Target, the tail terminator from Streptomyces: MPWQSRLPAAIDGLVTAFKGWPRIGGADVTVRDGPSTSQSTVMEVVTVGWTGGEDAMGADSTLVNAGLGDADREQLTIRCVVAVLRGSDDISGARKRAYELLTEAGAAIAADRKLGGAVMRAWISSHSLDPAQTPQGAQAAITFEVSCDAYSGA

Starting binder, a 94-residue minibinder: PSGERIEEIREYYERKRGVLEEILDKLLKNKDGDEKIRQMNIRNTELLLEALEEPITEELYKQIKFGIFVLSQFLVGAGAFTPEELDALFRKYS

This is the structural model for those sequences.
């Protein structure tokens, strides 16, 4: 039987978890593949599995073989971004809001650590903040990684 | 910044002007999705293009780089581009 990675299902499960979370998808924060219904001039987005920009990074899988013939474990890394744009010079507000959304992403994962059954467990394993003033206004971005343990195999 | 550094930034600006002009063209031609979000993305792209015409400084250069990164997030979030389309566009001008 052909080998199948759990990575696509993990990405879909993470998108579903964020879209369904009251303080992300339920609060009109745009999640990748889902437009916001908000009429606000404030833009907020959570992007799953793609960091964007000039040097975009995505997701990785490392196969862990127990030496018994079949790959039966995967360790996944899914790179995500929270991005917040404000129409002002309020870098502190943009940073604070970005971390509020990261906290909610962690809570959404904690409420569904198996990502709807796609993986054995998932958790935020790292994050990095990029706050800056830009020509478009005050912005903050947090790149974060979601690590997953999964089974895959032939 | 040194003359060599200024030329490095100018070359970066030329590449990013190409990227931003194609983004703007697609946004202007494709009216799918939320119109307010599309107009915000248009305005943000225009502001970045305007910033490329300002005198080169290290601070403005850093602001433009970050602004392009954040713009990419909002373009995908709005459904105006797929990640694959944007990655291809950046490669075209790399």
């Amino acid at each position: 039987m052909p080998w199948q990675s759990r990575l696509p299902a993990a990405i879909d499960g993470l998108v579903t978890a964020f879209k369904g979370w009251p303080r992300i998808g339920g609060a009109d924060v745009t999640v990748r593949d889902g437009p916001s219904t908000s009429q606000s001039t404030v833009m907020e987005v959570v992007t799953v599995g793609w960091t964007g920009g000039e040097d975009a990074m995505g997701a990785d899988s490392t196969l862990v073989n127990a030496g018994l013939g079949d790959a039966d474990r995967e360790q996944l890394t899914i790179r995500c971004v929270v991005a917040v744009l404000r129409g002002s010079d309020d870098i502190s507000g943009a940073r604070k809001r970005a971390y509020e959304l990261l906290t909610e992403a962690g809570a959404a994962i904690a409420a569904d650590r198996k990502l709807g059954g796609a993986v054995m467990r998932a958790w935020i394993s790292s994050h990095s903040l990029d706050p800056a003033q830009t020509p478009q206004g005050a912005q903050a971005a947090i790149t974060f990684e979601v690590s997953c343990d999964a089974y895959s195999g032939a | 910044p040194s003359g060599e550094r200024i030329e490095e930034i100018r070359e970066y600006y030329e590449r990013k002007r190409g990227v931003l002009e194609e983004i703007l063209d697609k946004l202007l031609k494709n009216k799918d999705g939320d119109e307010k979000i599309r107009q915000m993305n248009i305005r943000n792209t225009e502001l970045l293009l305007e910033a490329l015409e300002e005198p080169i400084t290290e601070e403005l250069y850093k602001q433009i780089k970050f602004g392009i990164f954040v713009l990419s997030q909002f373009l995908v979030g709005a459904g105006a581009f797929t990640p694959e389309e944007l990655d291809a566009l950046f490669r075209k001008y790399s």

The site spans a sheet of the target and its flanking loops. Binder helix 3 lies across target strand residues including Val81, Ala83 and Gln139. Helix 2 meets target Met43, Pro135 and Gln136, while helices 1 and 4 reach the target loop from Trp50 to Glu54. All structures and binding effects here are model predictions, not experimental findings.

The first design, N44L in helix 2, is predicted to strengthen binding. Asn44 touched only target Gln136, whereas leucine also reaches target Leu85, and binder Leu47 now joins in against Gln136. A nonpolar side chain probably suits the neighboring target leucine better than an amide does. This design becomes the current lead.

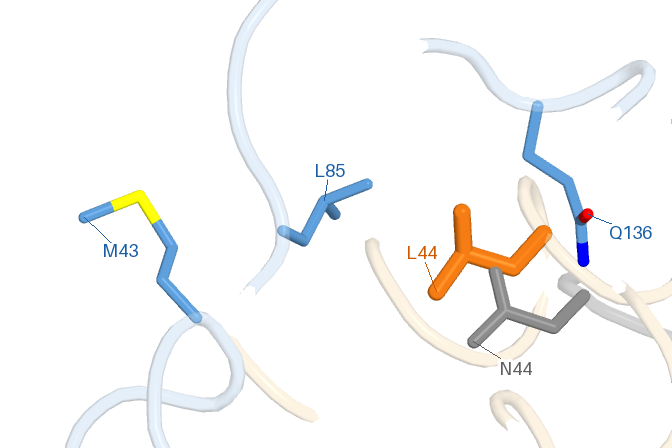
N44L with target Met43, Leu85 and Gln136, showing the old side chain in gray, the new one in orange and target residues in blue. Here and below, any dashes link polar atoms that lie close in one sampled model; the text goes by what most predictions agree on, which may be fewer bonds.

Combining F66V and F74L in helix 3 is predicted to weaken binding. Val66 gains a backbone hydrogen bond to target Gln139 but loses target Asp130, Pro131 and Ala141. Phe74 covered a patch including target Met43, Val45, Ala83 and Leu85, of which leucine retains only Met43. Either smaller side chain could account for the decline.

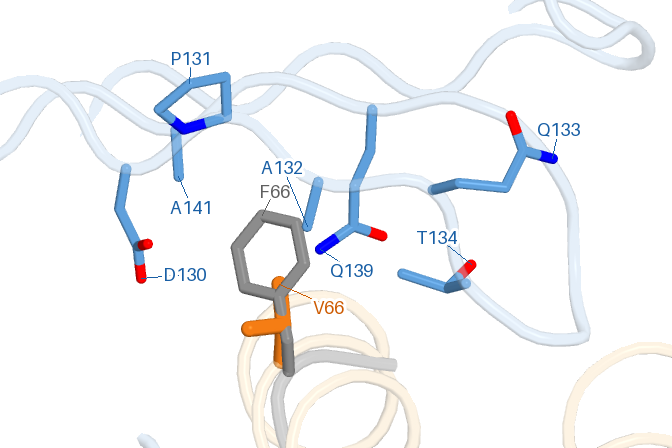
F66V with target Asp130 to Thr134, Gln139 and Ala141.

The replacement F69E, also in helix 3, is expected to hurt. Phe69 rested on target Gly52, Val81 and Ala141. Glutamate gives up that packing and puts a negative charge near target Asp130, a likely source of repulsion. Binder Tyr12 also loses its hold on target Glu54.

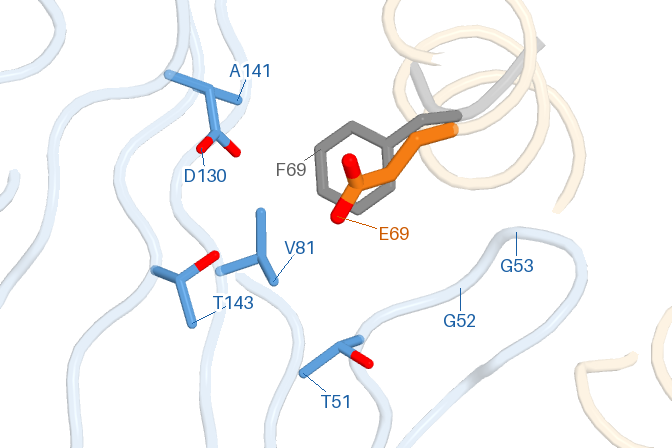
F69E with target Gly52, Val81, Asp130 and Ala141.

In helix 4, P83V is predicted to destabilize the complex substantially. Valine sits against target Trp50 just as proline did, so the local contacts do not explain the result. Farther away, binder Leu48 leaves target Pro135 and binder Phe69 leaves target Ala141.

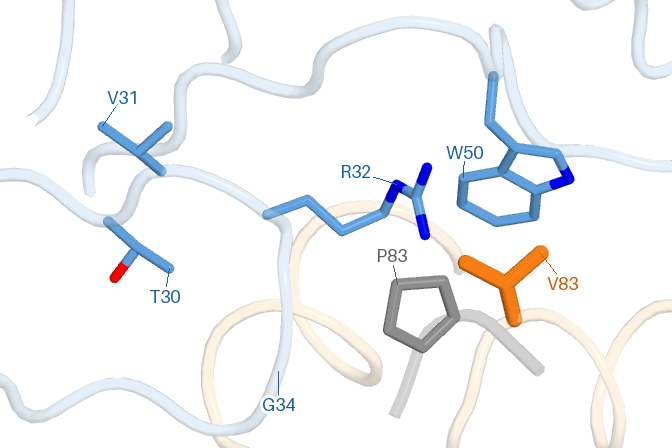
P83V with target Thr30 to Arg32 and Trp50.

The pair V76A and P83K outperforms the current lead in silico by a wide margin. Both positions, in helices 3 and 4, remain against target Trp50, and Lys83 adds a hydrogen bond to the backbone of target Val48. Lysine may fit because its long stem can lie along the ring while its amine reaches a polar partner, although the two replacements are not tested separately. Both are carried forward with N44L.

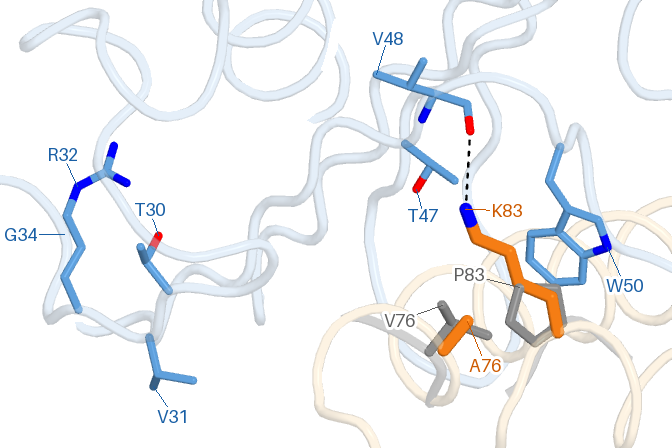
P83K and V76A with target Thr47, Val48 and Trp50.

With L48Q and K65P, the design is far inferior by the score. No reliable binding arrangement emerges. Previously, Leu48 lay against target Gln136 and Lys65 only grazed target Glu54. Proline within helix 3 could disrupt its backbone hydrogen bonds, but the polar replacement in helix 2 may also contribute.

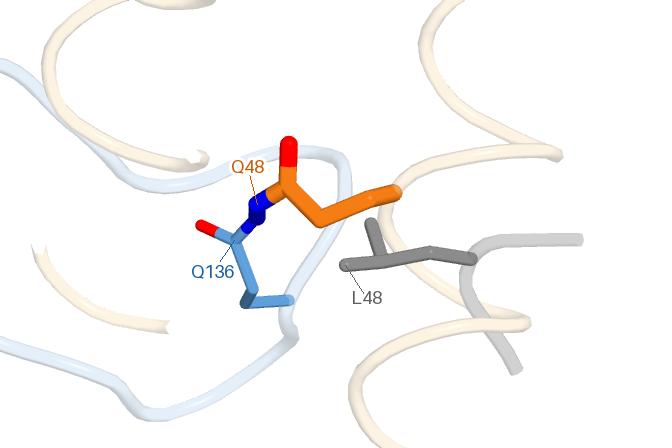
L48Q with target Gln136.

On its own, F66M is predicted to weaken binding. Methionine keeps target Asp130, Ala132 and Thr134 but loses the stretch from Gln139 to Ala141. A flexible, narrower side chain appears less able to span both strands than the phenyl ring.

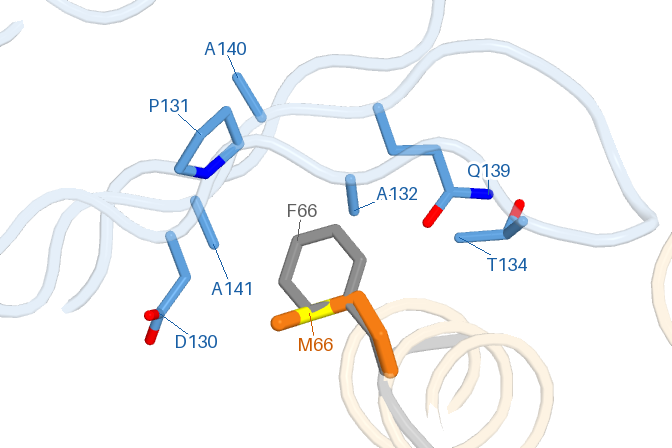
F66M with target Asp130, Ala132, Thr134 and Gln139 to Ala141.

Pairing K65A with F66L is expected to hurt considerably. The binder adopts a different pose, with Leu66 on target Val81, Asp130 and Thr143, away from Ala132, Thr134 and Gln139. Ala65 only skims target Gly52 and Gly53. Losing the ring may allow this shift, though its effect cannot be separated from that of K65A.

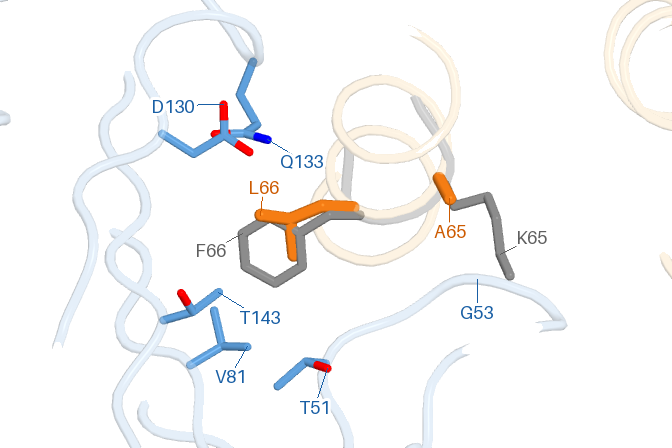
F66L and K65A with target Gly53, Val81, Asp130 and Thr143, with the old binder laid onto the new pose.

The design carrying L44I and F90Y underperforms markedly in silico. Its placement on the target is too uncertain to assign contacts. In the current lead, Leu44 meets target Leu85 and Gln136, and Phe90 in helix 4 covers target Gly53 and Glu54. Either isoleucine's branching near the backbone or tyrosine's hydroxyl might disturb the fit.

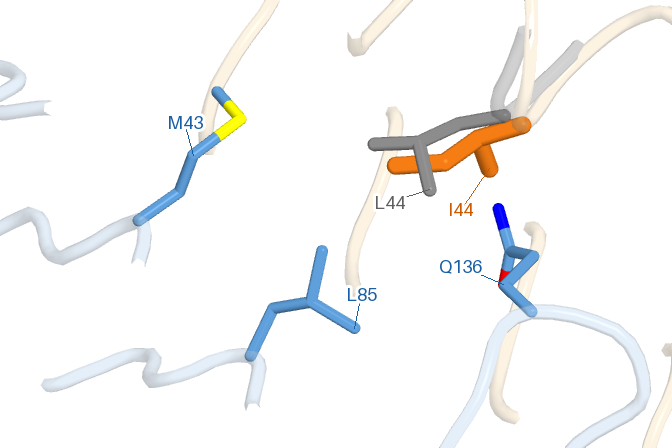
L44I with target Met43, Leu85 and Gln136, with the variant laid onto the earlier design's pose.

Together, L47F and S72T are predicted to weaken binding sharply. Phe47 retains leucine's contact with target Gln136, but neighboring binder Leu44 and Leu48 lose interactions. In helix 3, threonine fails to keep the hydrogen bond from Ser72 to the backbone of target Gly53. Added bulk at either position may be responsible.

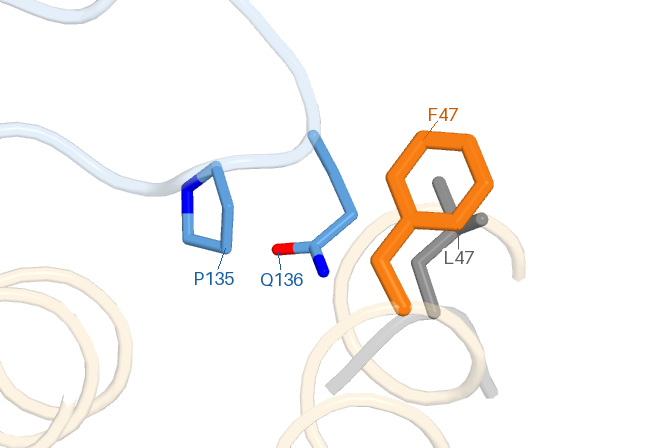
L47F with target Pro135 and Gln136.

For N41H in helix 2, the prediction is a strongly destabilized complex. Asparagine brushed target Met43, and histidine rests against it more fully. That added contact does not explain the decline.

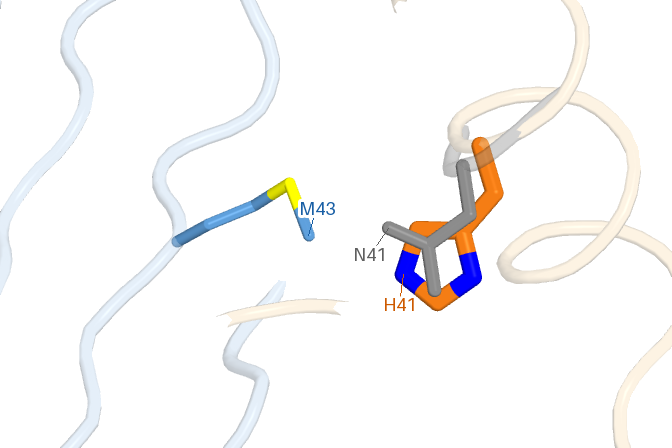
N41H with target Met43.

The combination of M40K and F69W is far inferior by the score. Met40 in helix 2 lay against target Met43, whereas lysine makes only glancing contact nearby. Trp69 keeps target Gly52 and Val81, loses Ala141 and forms a hydrogen bond to the Thr51 backbone. Trading nonpolar packing for a charge at position 40 is a plausible cost, but it is not isolated here.

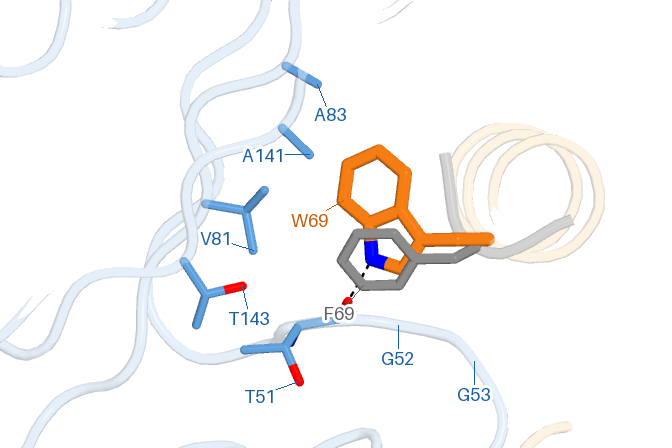
F69W with target Thr51, Gly52, Val81 and Ala141.

Introducing S72M alone is expected to hurt greatly. Methionine reaches target Trp50 but cannot replace serine's hydrogen bond to the Gly53 backbone, and binder Leu44 loses its bond to target Gln136. Threonine also lost the Gly53 bond, suggesting that this loop needs a partner that is both small and polar.

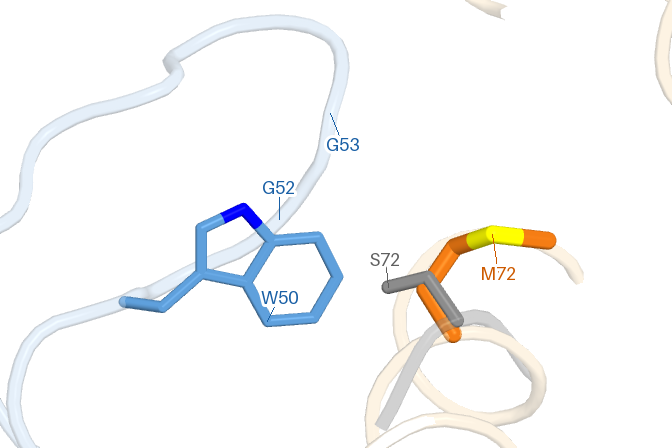
S72M with target Trp50, Gly52 and Gly53.

In helix 2, K36Y with I37D is predicted to weaken binding severely. Both original residues lay against target Val31, and the variant has no dependable pose. Aspartate is a poor chemical match for valine, and removing a lysine while adding an acid may be unfavorable near target Asp33.

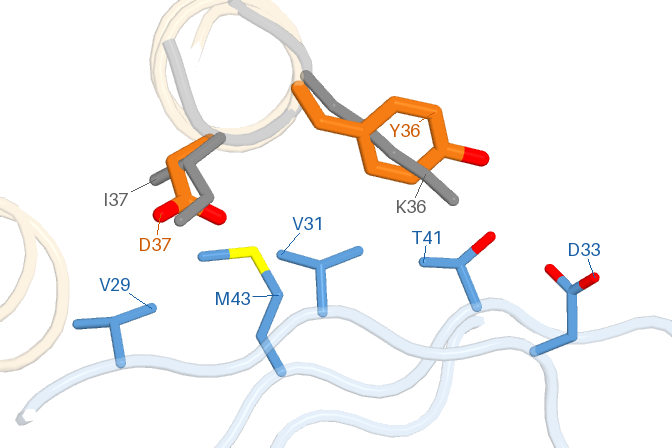
K36Y and I37D with target Val31 and Asp33, with the variant laid onto the earlier design's pose.

The single replacement F66Y underperforms in silico. Like methionine, tyrosine keeps target Asp130, Ala132 and Thr134 while losing Gln139 to Ala141, and binder Phe69 parts from target Val81. An aromatic ring alone therefore seems insufficient, perhaps because the hydroxyl changes how it sits.

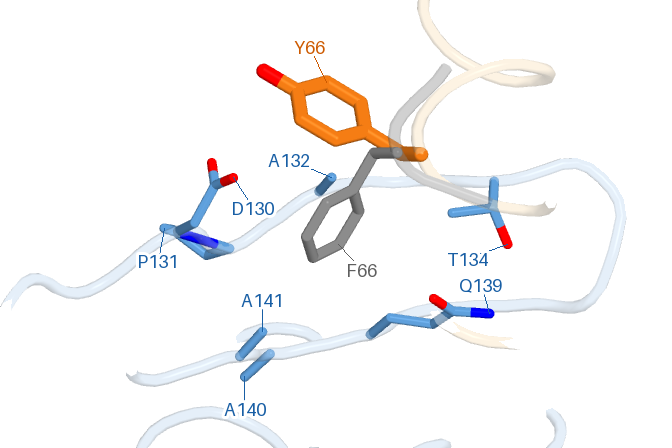
F66Y with target Asp130, Ala132, Thr134 and Gln139 to Ala141.

Combining F69W and Q73L in helix 3 is predicted to stabilize the complex. Gln73 formed hydrogen bonds to target Thr47 and the Thr51 backbone, whereas leucine makes nonpolar contact with Thr47, Trp50 and Val81. Trp69 bonds to the Thr51 backbone and stays on target Gly52 and Ala141. The pair may be complementary, with tryptophan supplying the backbone bond that leucine cannot. The contrast with M40K and F69W suggests that the accompanying replacement matters. Both F69W and Q73L enter the current lead.

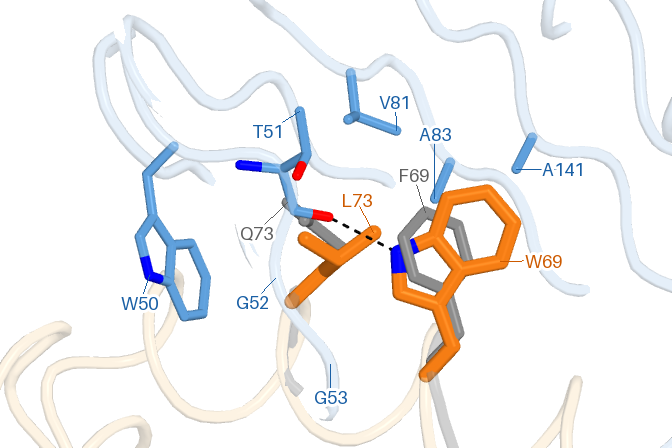
Q73L and F69W with target Trp50, Thr51, Gly52, Val81 and Ala141.

With F66L and F74W, the expected effect is weaker binding. Trp74 keeps the target patch that phenylalanine covered, adding Val84 and a hydrogen bond to Gln139. Leu66, however, loses target Asp130, Pro131 and Gln139. Position 66 is the likelier cause given its other variants, but F74W is not tested alone.

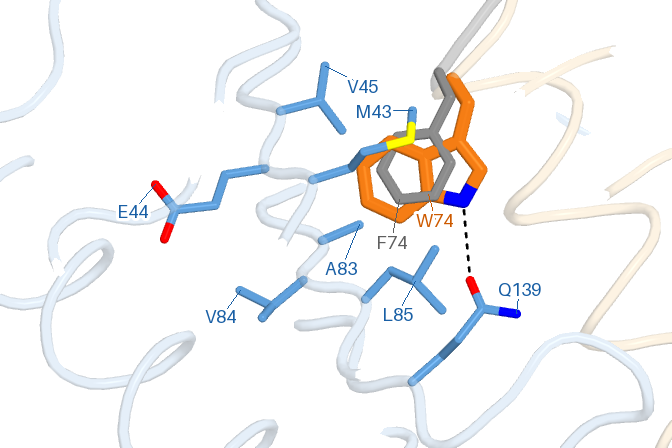
F74W with target Met43 to Val45, Ala83 to Leu85 and Gln139.

The best design carries N44L, F69W, Q73L, V76A and P83K. It is far superior to the starting binder by the score, and its interface is predicted with confidence.

Final binder: PSGERIEEIREYYERKRGVLEEILDKLLKNKDGDEKIRQMNIRLTELLLEALEEPITEELYKQIKFGIWVLSLFLAGAGAFTKEELDALFRKYS

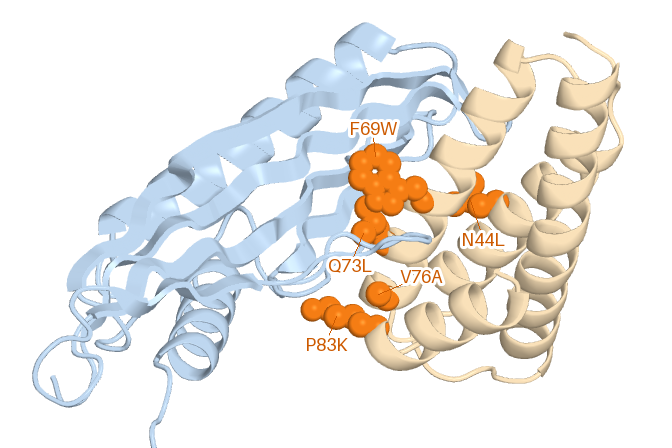
The final complex, with the target in pale blue, the binder in pale orange and side chains that differ from the start as orange spheres.

For this target, the predictions favor a largely nonpolar helix 3 against the sheet. Binder position 66 prefers phenylalanine, Phe74 covers the patch around target Val45 and Leu85, and Trp69 paired with Leu73 combines packing with a backbone hydrogen bond. Position 72 favors a small serine bonded to target Gly53. In helix 2, leucine at 44 suits target Leu85 and Gln136, supported by binder Met40, Leu47 and Leu48. Binder Ala76, Lys83, Leu86 and Asp87 surround target Trp50. In the final model, binder Lys16, Lys36 and Lys83 form salt bridges with target Glu54, Asp33 and Asp28, respectively.

The predictions disfavor an acid at binder position 69, added bulk at 72, histidine at 41, valine at 83 and every alternative tried at 66. Paired replacements also suggest, less directly, avoiding proline within helix 3 and charges at positions 37 and 40.